# Sequence Changes in a Minibinder Against Bacterial Rubrerythrin

Target, rubrerythrin: MPIVFNAAEAFEMAQQIERNGARFYRKAADSNPAEASFLRQLADQEDEHLATFTELKNALPDRASESTAHDPDGEGSLYLQAIASGYVFDPKRDPSAILAGNETFQQIATTAIGLEKDSIVFYSGLKIVTLQQLGRDKLDLIIAEELQHIAWLSQKLDSK
Starting minibinder: SRAKELYDELIKIVKENESPDEIYDAFMEKFDEFLLEKFEDPDDFDFRDPESYEKFNPEELEELNIFLRVFVLFFFLDKDEILYLLKIFKDAQ

Backbone model:
């Protein structure tokens, strides 16, 4: 059955992804004193992204049912839902819930890199429902920052 | 690693095919070959069904995640954007 989803729902999923990411990084920081400042910095950047997605959602026209104007067969909507399920990505699943509190930094960073890859894939698709150029520009900046998170995490793994 | 080898194969598929349809067809052929290791028919894999994922060990799940991420990217990004992300994702593997 096709899953119909609009711009407001897509931005709500983005907000939940960022909320979950910030919670994950802060929980990881609580159990990793040596890297706590770095992990909290990542969490703070996730909070900034949450604020941006909140602004984008609030800027949507009231009652605009944005059936995907660039998605005539509904296929993009279905694939965004594919990201949202299974092992690839589930915005309903809280990744901080998998942290027992005794993980090594290597385990945390490996998990975080996977989550960042999933975020980037989801946000790449979110541009379809982001009709204003300013909103797409903000998404490009967020994607660039998530790529920077991957680079920082990878660098710290290599130095260990 | 097997994951880095898969990235190399997918990058090659994206580089060596001229049109989006040809790239998608070559990608799906590779993905179907992977799914046939666990399913009698690739269409028996259901990304929404947790039981479909239970057939894979951790290394295979890592490869499956790569396939699923790239699968989604084909619907949103052009060839150059996909290659850019694939290289970064591979380097972070």
């Amino acid at each position: 059955m096709p899953i119909v989803f609009n711009a407001a729902e897509a931005f709500e999923m983005a907000q939940q992804i960022e909320r979950n990411g910030a919670r994950f990084y802060r929980k990881a920081a609580d159990s990793n004193p040596a890297e706590a400042s770095f992990l909290r910095q990542l969490a703070d950047q996730e909070d900034e992204h949450l604020a941006t997605f909140t602004e984008l959602k609030n800027a949507l026209p009231d009652r605009a049912s944005e059936s995907t104007a660039h998605d005539p067969d509904g296929e993009g909507s279905l694939y965004l839902q594919a990201i949202a399920s299974g092992y690839v990505f589930d915005p309903k699943r809280d990744p901080s819930a998998i942290l027992a509190g005794n993980e090594t930094f290597q385990q945390i960073a490996t998990t975080a890199i996977g989550l960042e890859k999933d975020s980037i894939v989801f946000y790449s698709g979110l541009k379809i429902v982001t009709l204003q150029q300013l909103g797409r520009d903000k998404l490009d900046l967020i994607i660039a920052e998530e790529l920077q998170h991957i680079a920082w995490l990878s660098q710290k793994l290599d130095s260990k | 690693s097997r994951a880095k080898e898969l990235y190399d194969e997918l990058i090659k598929i994206v580089k060596e095919n001229e049109s989006p349809d040809e790239i998608y067809d070559a990608f799906m052929e590779k993905f179907d070959e992977f799914l046939l290791e666990k399913f009698e028919d690739p269409d028996d894999f259901d990304f929404r069904d947790p039981e479909s994922y239970e057939k894979f060990n951790p290394e295979e799940l890592e490869e499956l995640n790569i396939f699923l991420r790239v699968f989604v990217l084909f619907f949103f990004l052009d060839k150059d954007e996909i290659l850019y992300l694939l290289k970064i994702f591979k380097d972070a593997q």

Every structure, contact and outcome described here is computed by a model; none has been measured in an experiment.

## Helix 4 and the Chain Near Its Ends

Step 1 starts from the starting design as the parent sequence and combines F47P + N65K + R69Y. In the binder's loop before helix 3, F47 sits against the target's A82. N65, early in binder helix 4, only grazes the target's Y87. One turn further on, R69 packs against the target's K117 and V121, forms a salt bridge with D118, and reaches the backbone of G114 with a side-chain H-bond, but its positive charge also lies close to that of K117. With the three mutations together, predicted affinity increases, and all three are carried forward. P47 now makes only slight contact with the target's S85, while K65 forms a salt bridge with D118. Y69 keeps its packing on K117 and V121 and H-bonds to D118. A likely reason is that the acid at D118 stays satisfied while a positive charge is removed from beside K117, though the step doesn't separate the three contributions.

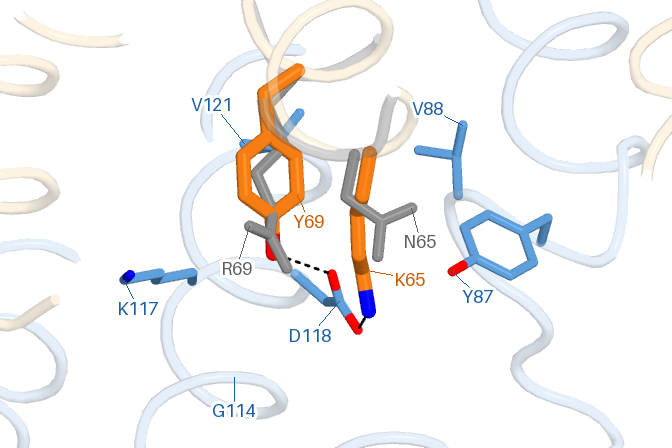
Close-up of R69Y and N65K near target residues Y87, V88, G114, K117, D118 and V121, with the old side chains in gray, the new ones in orange and the target's residues in blue. Dashes in these pictures mark polar contacts in a single prediction; some don't hold up in repeat predictions, and the text doesn't count them.

Step 2 tests L61I + Q93W. L61, at the start of binder helix 4, packs on the target's Y87, and Q93, the binder's last residue, H-bonds to the target's K117. The pair is predicted to bind much more weakly, so the parent sequence stays as it was. I61 loses any steady hold on the target, and W93 merely grazes K117. Binder residues L68 and Y69 both gain contact with the target's I83, and F71 gains contact with E75, yet these don't offset the drop. Losing the polar link to K117 and the packing on Y87 may both matter; the step cannot say which weighs more.

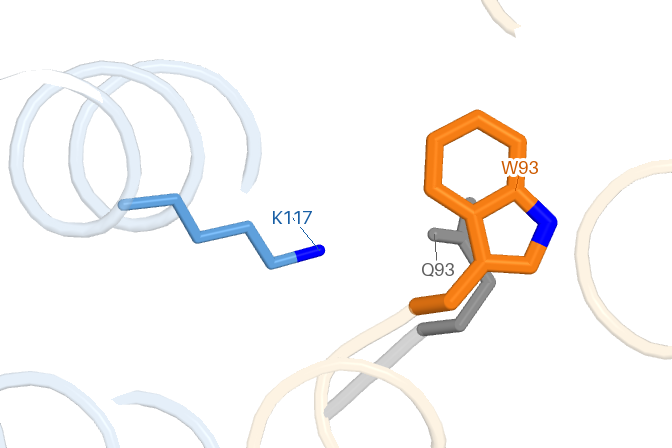
Close-up of Q93W beside target residue K117.

Step 3 pairs F75V + L77M. F75, near the end of binder helix 4, lies at the edge of the target's E75, and L77, in the loop that follows, packs on the target's S124. Predicted binding is reduced, and neither mutation is kept. V75 sits on the target's G76, and M77 has only light contact with S124 and I143. Elsewhere, the binder's P47 picks up L78 and its F71 picks up E75. Valine is much smaller than phenylalanine, so poorer filling of the space near G76 is one possible reason, but M77 changed at the same time.

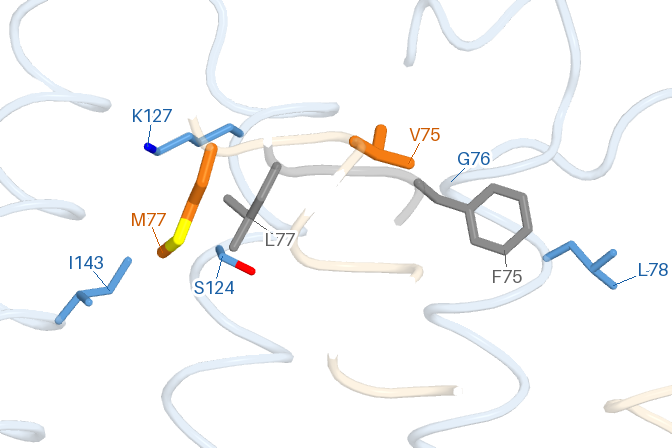
Close-up of F75V and L77M with target residues G76, L78, S124, K127 and I143.

Step 4 is a single mutation, K65F. In the parent sequence, K65 holds its salt bridge with the target's D118. Predicted affinity decreases sharply, and K65 remains. The model no longer settles on a dependable placement for the binder, so no contacts can be read for F65. Because nothing else changed, the loss belongs to this position: phenylalanine has no charge to offer D118, which probably leaves that acid without its partner.

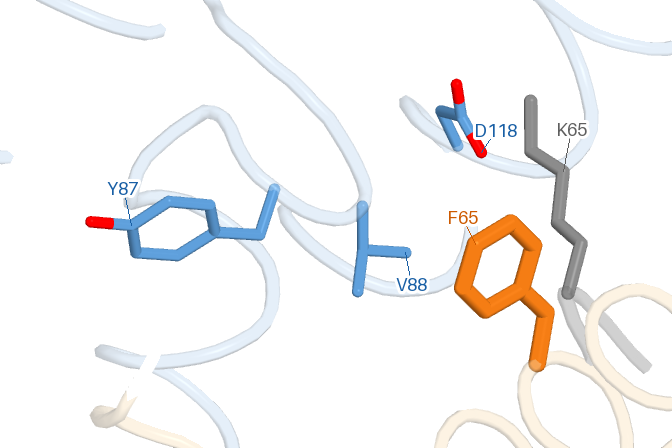
Close-up of K65F near target residues Y87, V88 and D118.

## The 47–48 Loop and the Patch Around K117 and D118

Step 5 combines R48V + K65N + Q93D. R48, next to P47 in the binder loop, just brushes the target's Q81; K65 pairs with D118; Q93 H-bonds to K117. The triple mutant is predicted to bind more weakly, and the parent sequence is unchanged. V48 packs on the target's L78, Q81 and A82, and D93 turns the H-bond to K117 into a salt bridge. N65, however, now rests on V88 and has no salt bridge to D118. Binder V72 gains L80, while F89 loses I150. The missing charge at position 65 is a plausible cause, although three changes are mixed here.

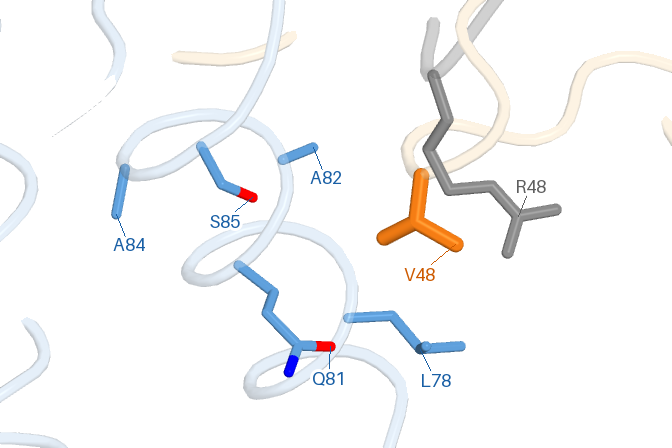
Close-up of R48V with target residues L78, Q81, A82, A84 and S85.

Step 6 joins Y69R + F89L, the first of which restores the starting residue. Y69 packs on the target's K117, D118 and V121 and H-bonds to D118. F89, on binder helix 5, packs on K117, I120, V121 and I150, and its backbone H-bonds to K117. Predicted binding is greatly reduced, and both aromatic residues stay. No reliable arrangement of the complex emerges, so the new side chains have no contacts to describe. Arginine puts a positive charge back near K117, and leucine gives up an aromatic ring; either could contribute, and the step doesn't separate them.

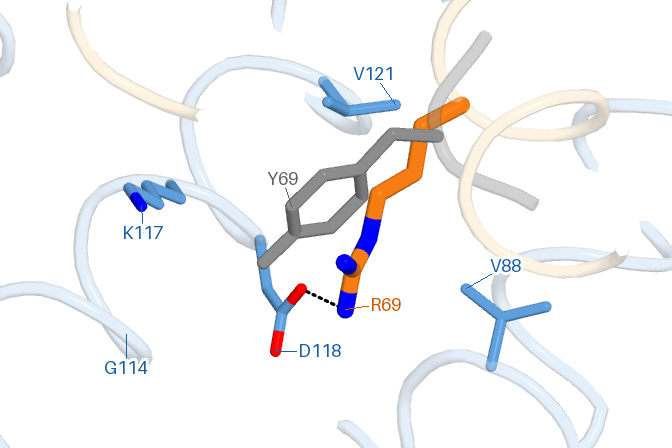
Close-up of Y69R near target residues V88, G114, K117, D118 and V121.

Step 7 changes one residue, R48Q. R48 still does little more than touch the target's Q81. Predicted affinity is essentially unchanged, and R48 is retained. Q48 packs on the target's L78 and H-bonds to Q81. The contacts alone don't explain why these additions bring no gain, but this loop position appears to tolerate the swap of a charged side chain for a neutral polar one.

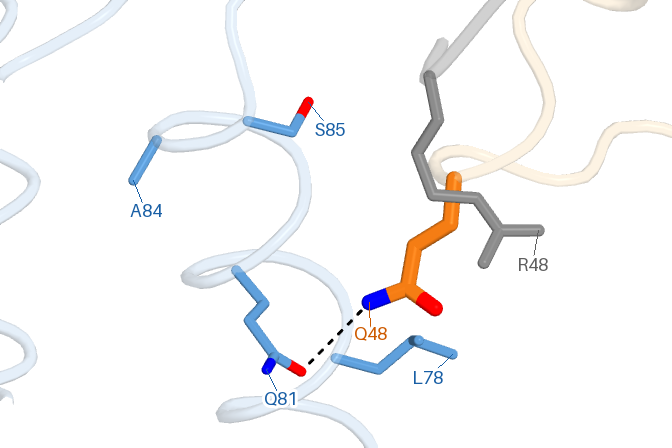
Close-up of R48Q near target residues L78, Q81, A84 and S85.

Step 8 brings together Y7F + K65D. Y7, on binder helix 1, lies at the margin of the target's K117, while K65 makes the salt bridge with D118. The double mutant is predicted to bind far more weakly, and neither change is adopted. Again the model finds no trustworthy pose, so contacts for F7 and D65 are unknown. An aspartate at 65 would bring a negative charge toward the negative D118, and repulsion there is a reasonable inference; the share due to Y7F remains open.

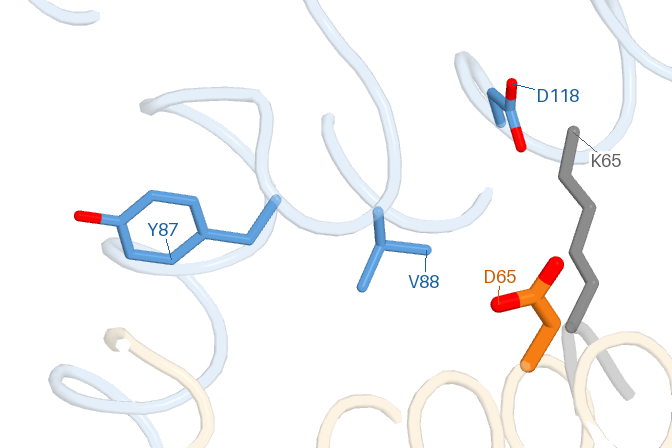
Close-up of K65D near target residues Y87, V88 and D118.

Step 9 pairs F75T + L85W. F75 touches the target's E75 lightly, and L85, on binder helix 5, packs on the target's I120 and L147. Predicted affinity drops by a large margin, leaving the parent sequence in place. T75 barely meets the target's G76. W85 keeps I120 and L147 and adds I143, but the neighboring F89 of the binder loses I120. Threonine is small and partly polar where a large aromatic ring had been, and tryptophan is much bulkier than leucine; either change may be costly.

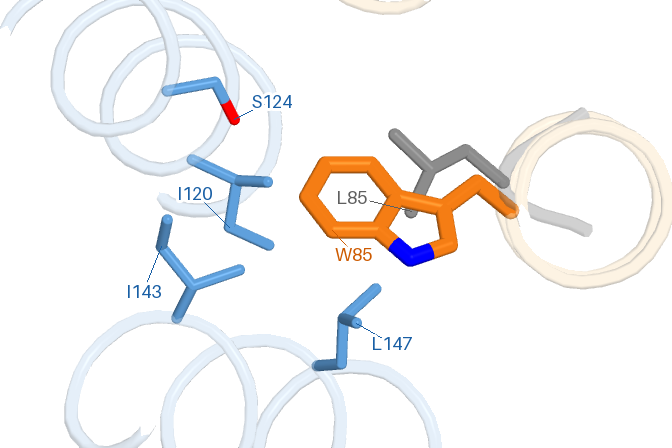
Close-up of L85W with target residues I120, S124, I143 and L147.

Step 10 is P47F alone, which returns position 47 to its starting residue. P47 makes only marginal contact with the target's S85. The mutant is predicted to bind more tightly, so F47 joins K65 and Y69 in the new parent sequence. F47 packs on the target's Y79 and A82. Around it, the binder's Y24 H-bonds to Y79, and L68 and Y69 both reach I83. The gain can be assigned to this one position, probably because phenylalanine offers a larger hydrophobic surface than proline.

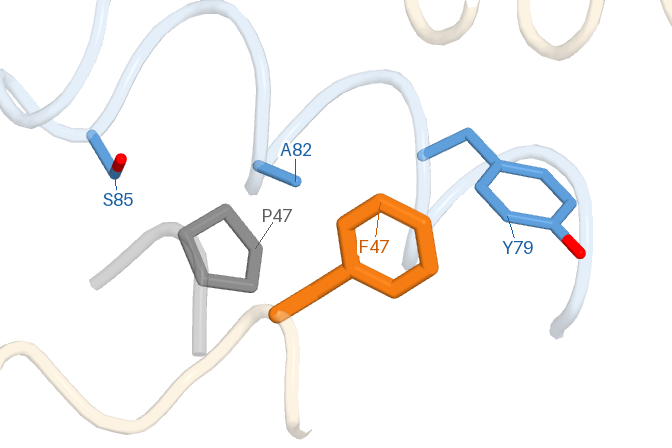
Close-up of P47F with target residues Y79, A82 and S85.

## Helix 5 and the Neighboring Loops

Step 11 tests R48L + L77N. In the new parent sequence, R48 packs on the target's L78, and L77 packs on S124. Predicted binding is unchanged to within a small margin, and the parent sequence is kept. L48 spreads over L78, Q81 and A82, and N77 replaces packing with an H-bond to S124. The binder's F47 also gains L78, but L85 loses I120. Gains and losses may offset each other, since the pair leaves no net benefit.

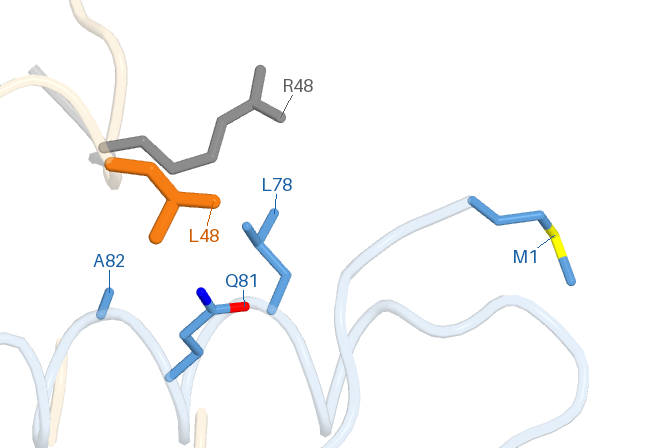
Close-up of R48L with target residues M1, L78, Q81 and A82.

Step 12 combines P50K + L85I. P50, at the start of binder helix 3, packs on the target's Y87, and L85 packs on I120 and L147. Predicted affinity increases, and both mutations enter the parent sequence. K50 still packs on Y87, and I85 still packs on I120 and L147. Nearby on helix 5, the binder's Y84 gains L147 and I88 gains I150, while E81 comes near the like-charged D140 of the target and Y69 loses its packing on D118. These modest shifts don't clearly explain the gain, and the two mutations are never tested apart.

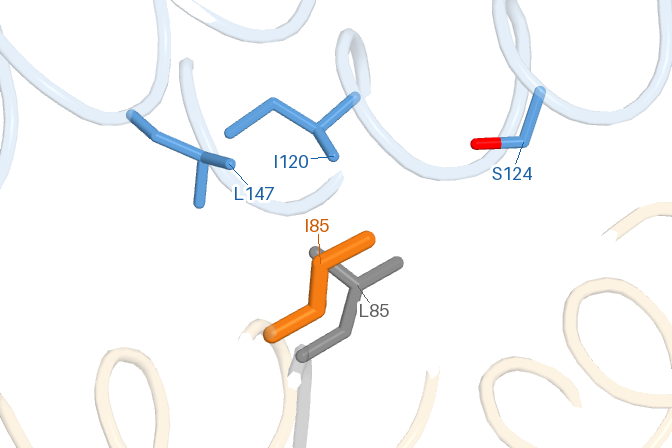
Close-up of L85I with target residues I120, S124 and L147.

Step 13 changes I88V + Q93E. I88 packs on the target's L147 and I150, and Q93 H-bonds to K117. The outcome is about level with the parent sequence: predicted affinity is unchanged, and neither mutation is taken up. V88 keeps both of its hydrophobic contacts, and E93 forms a salt bridge with K117. Valine is only slightly smaller than isoleucine, and glutamate suits a lysine partner, so the chemistry at both sites is largely preserved.

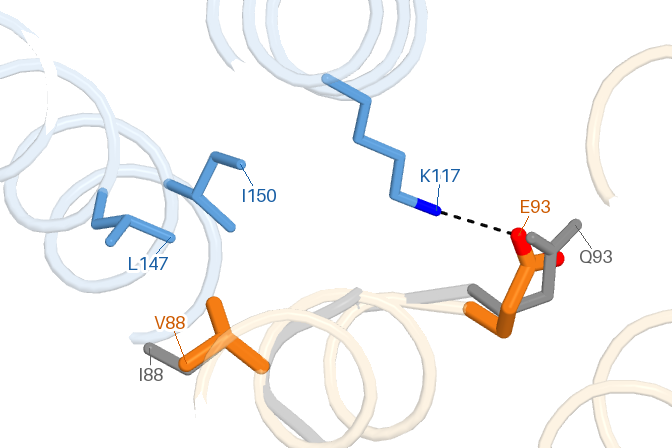
Close-up of I88V and Q93E with target residues K117, L147 and I150.

## The Surface Around Target E75 and Y79

Step 14 is the single mutation F71R. F71, on binder helix 4, packs on the target's Y79. Predicted binding is reduced, and F71 stays. R71 still packs on Y79 and adds an H-bond to it; the binder's E81 forms a salt bridge with K127, and Y69 packs on D118. In exchange, Y24 loses its H-bond to Y79, and L68 and Y69 both lose I83. Replacing a hydrophobic ring with a charged chain probably weakens the nonpolar packing here, and the added polar contacts don't make up for it.

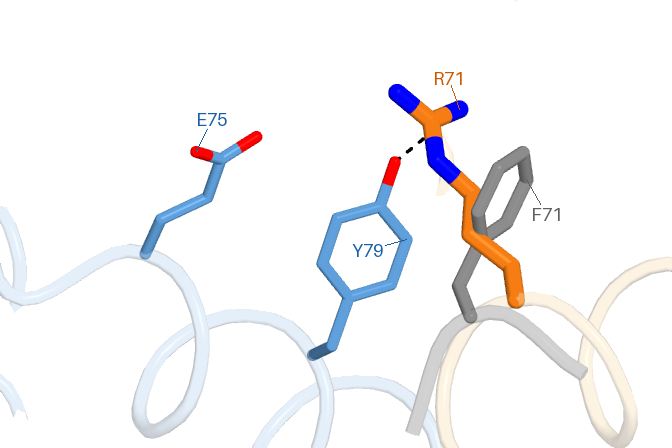
Close-up of F71R with target residues E75 and Y79.

Step 15 combines L68F + L77I + E81W. L68 packs on the target's A82, I83 and V88; L77 packs on S124 and K127; E81 sits near D140, negative beside negative. The triple mutant is predicted to bind more weakly and is not kept. F68 touches Y79, A82 and V88 but gives up I83. I77 keeps only S124, and W81 packs on I143, A144 and L147. The binder's Y24 trades its H-bond to Y79 for one to E75, V72 gains I83, Y69 loses I83, and I85 loses I120. Larger side chains at 68 and 81 may disturb their neighbors, but no single change can be blamed.

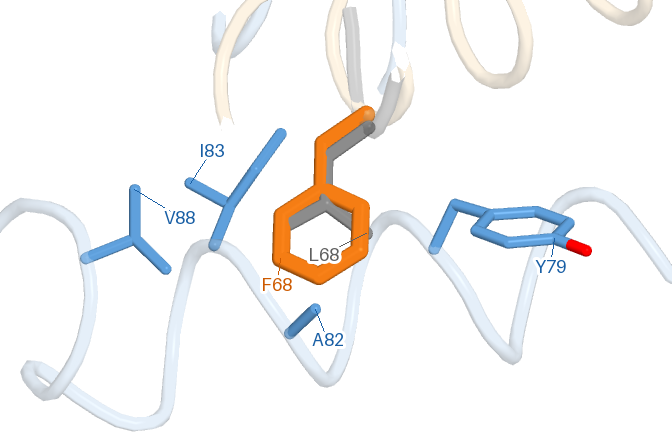
Close-up of L68F with target residues Y79, A82, I83 and V88.

Step 16 brings in Y7R + F75Y + A92E. Y7 skims the target's K117, F75 packs on E75, G76 and Y79, and A92, near the end of binder helix 5, packs on I113. Predicted affinity falls steeply, and the parent sequence stands. The complex has no dependable computed arrangement, so contacts for the three new residues cannot be given. Charge arriving beside hydrophobic I113 and a hydroxyl added at 75 are both possible problems, but the data don't tell them apart from Y7R.

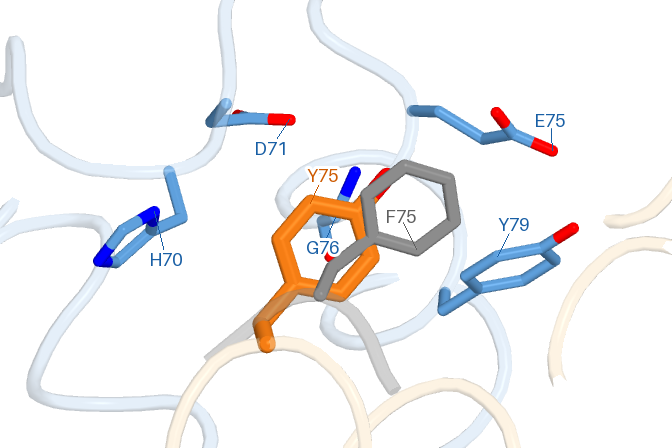
Close-up of F75Y near target residues H70, D71, E75, G76 and Y79.

Step 17 pairs Y69M + F75Y. Y69 packs on the target's I83, K117 and V121 and H-bonds to D118; F75 covers E75, G76 and Y79. The pair is predicted to bind much more weakly, and neither mutation is retained. M69 holds only V121, and Y75 holds only E75. The binder's Y24 loses its H-bond to Y79, L68 loses I83, and V72 loses L80. Methionine has no hydroxyl with which to keep the link to D118, a likely part of the loss, alongside the reduced packing at 75.

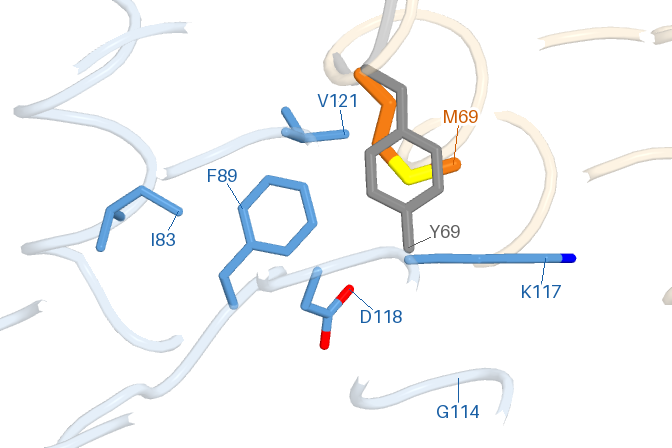
Close-up of Y69M with target residues I83, F89, G114, K117, D118 and V121.

## The Assembled Interface

The best design overall is the parent sequence set in step 12. It differs from the starting design by P50K + N65K + R69Y + L85I, with F47 as it was at the start, and it is predicted to bind far more tightly than that design.

Final minibinder: SRAKELYDELIKIVKENESPDEIYDAFMEKFDEFLLEKFEDPDDFDFRDKESYEKFNPEELEELKIFLYVFVLFFFLDKDEILYILKIFKDAQ

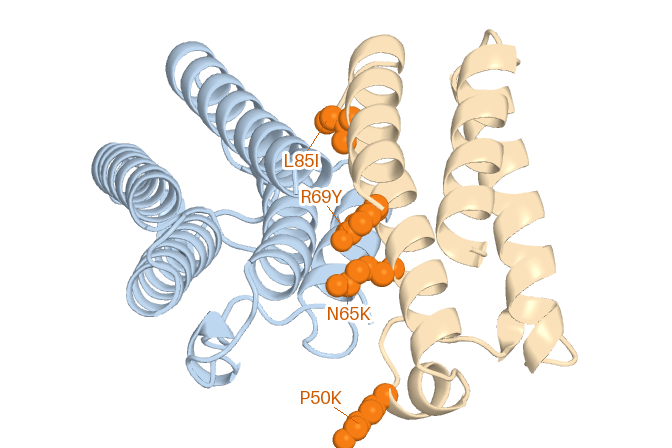
The whole final complex, with the target in pale blue, the binder in pale orange and the side chains that differ from the starting design as orange spheres.

## What This Target Wants From a Binder

The predictions favor a binder whose helix 4 carries a hydrophobic face with two well-placed polar contacts. Position 65 is the clearest polar site. Lysine there pairs with the target's D118, phenylalanine alone is very costly, and the mixtures carrying asparagine or aspartate also lose predicted affinity. At position 69, tyrosine is favored because it combines packing with an H-bond to D118; arginine and methionine both appear in much weaker mixtures, though never alone against this parent.

Around the target's Y79, the predictions favor aromatic side chains. Phenylalanine at 47 beats proline in a direct test, and phenylalanine at 71 beats arginine. Phenylalanine at 75 also looks valuable, since valine, threonine and tyrosine all accompany losses, but each came with other changes.

On helix 5, medium-sized hydrophobic residues suit the target's I120, L147 and I150. Isoleucine at 85 belongs to an improved pair, tryptophan there to a much weaker one, and valine at 88 seems tolerable. Phenylalanine at 89 is worth keeping, with the caution that leucine was tried only beside Y69R.

The ends of the interface are more forgiving. Position 48 accepts glutamine without a predicted change, and leucine there does no net harm in a pair, so extra contacts at this site don't guarantee a gain. At position 93, a partner for the target's K117 is sensible: glutamine serves, glutamate appears equivalent, and tryptophan coincides with a large loss.

The main things to avoid are losing the positive charge facing D118, placing a charged chain at 71 against Y79, and trading large aromatic residues on helix 4 for small or polar ones. A new contact is not a gain in itself: several weaker variants acquire contacts while losing others that the better designs keep.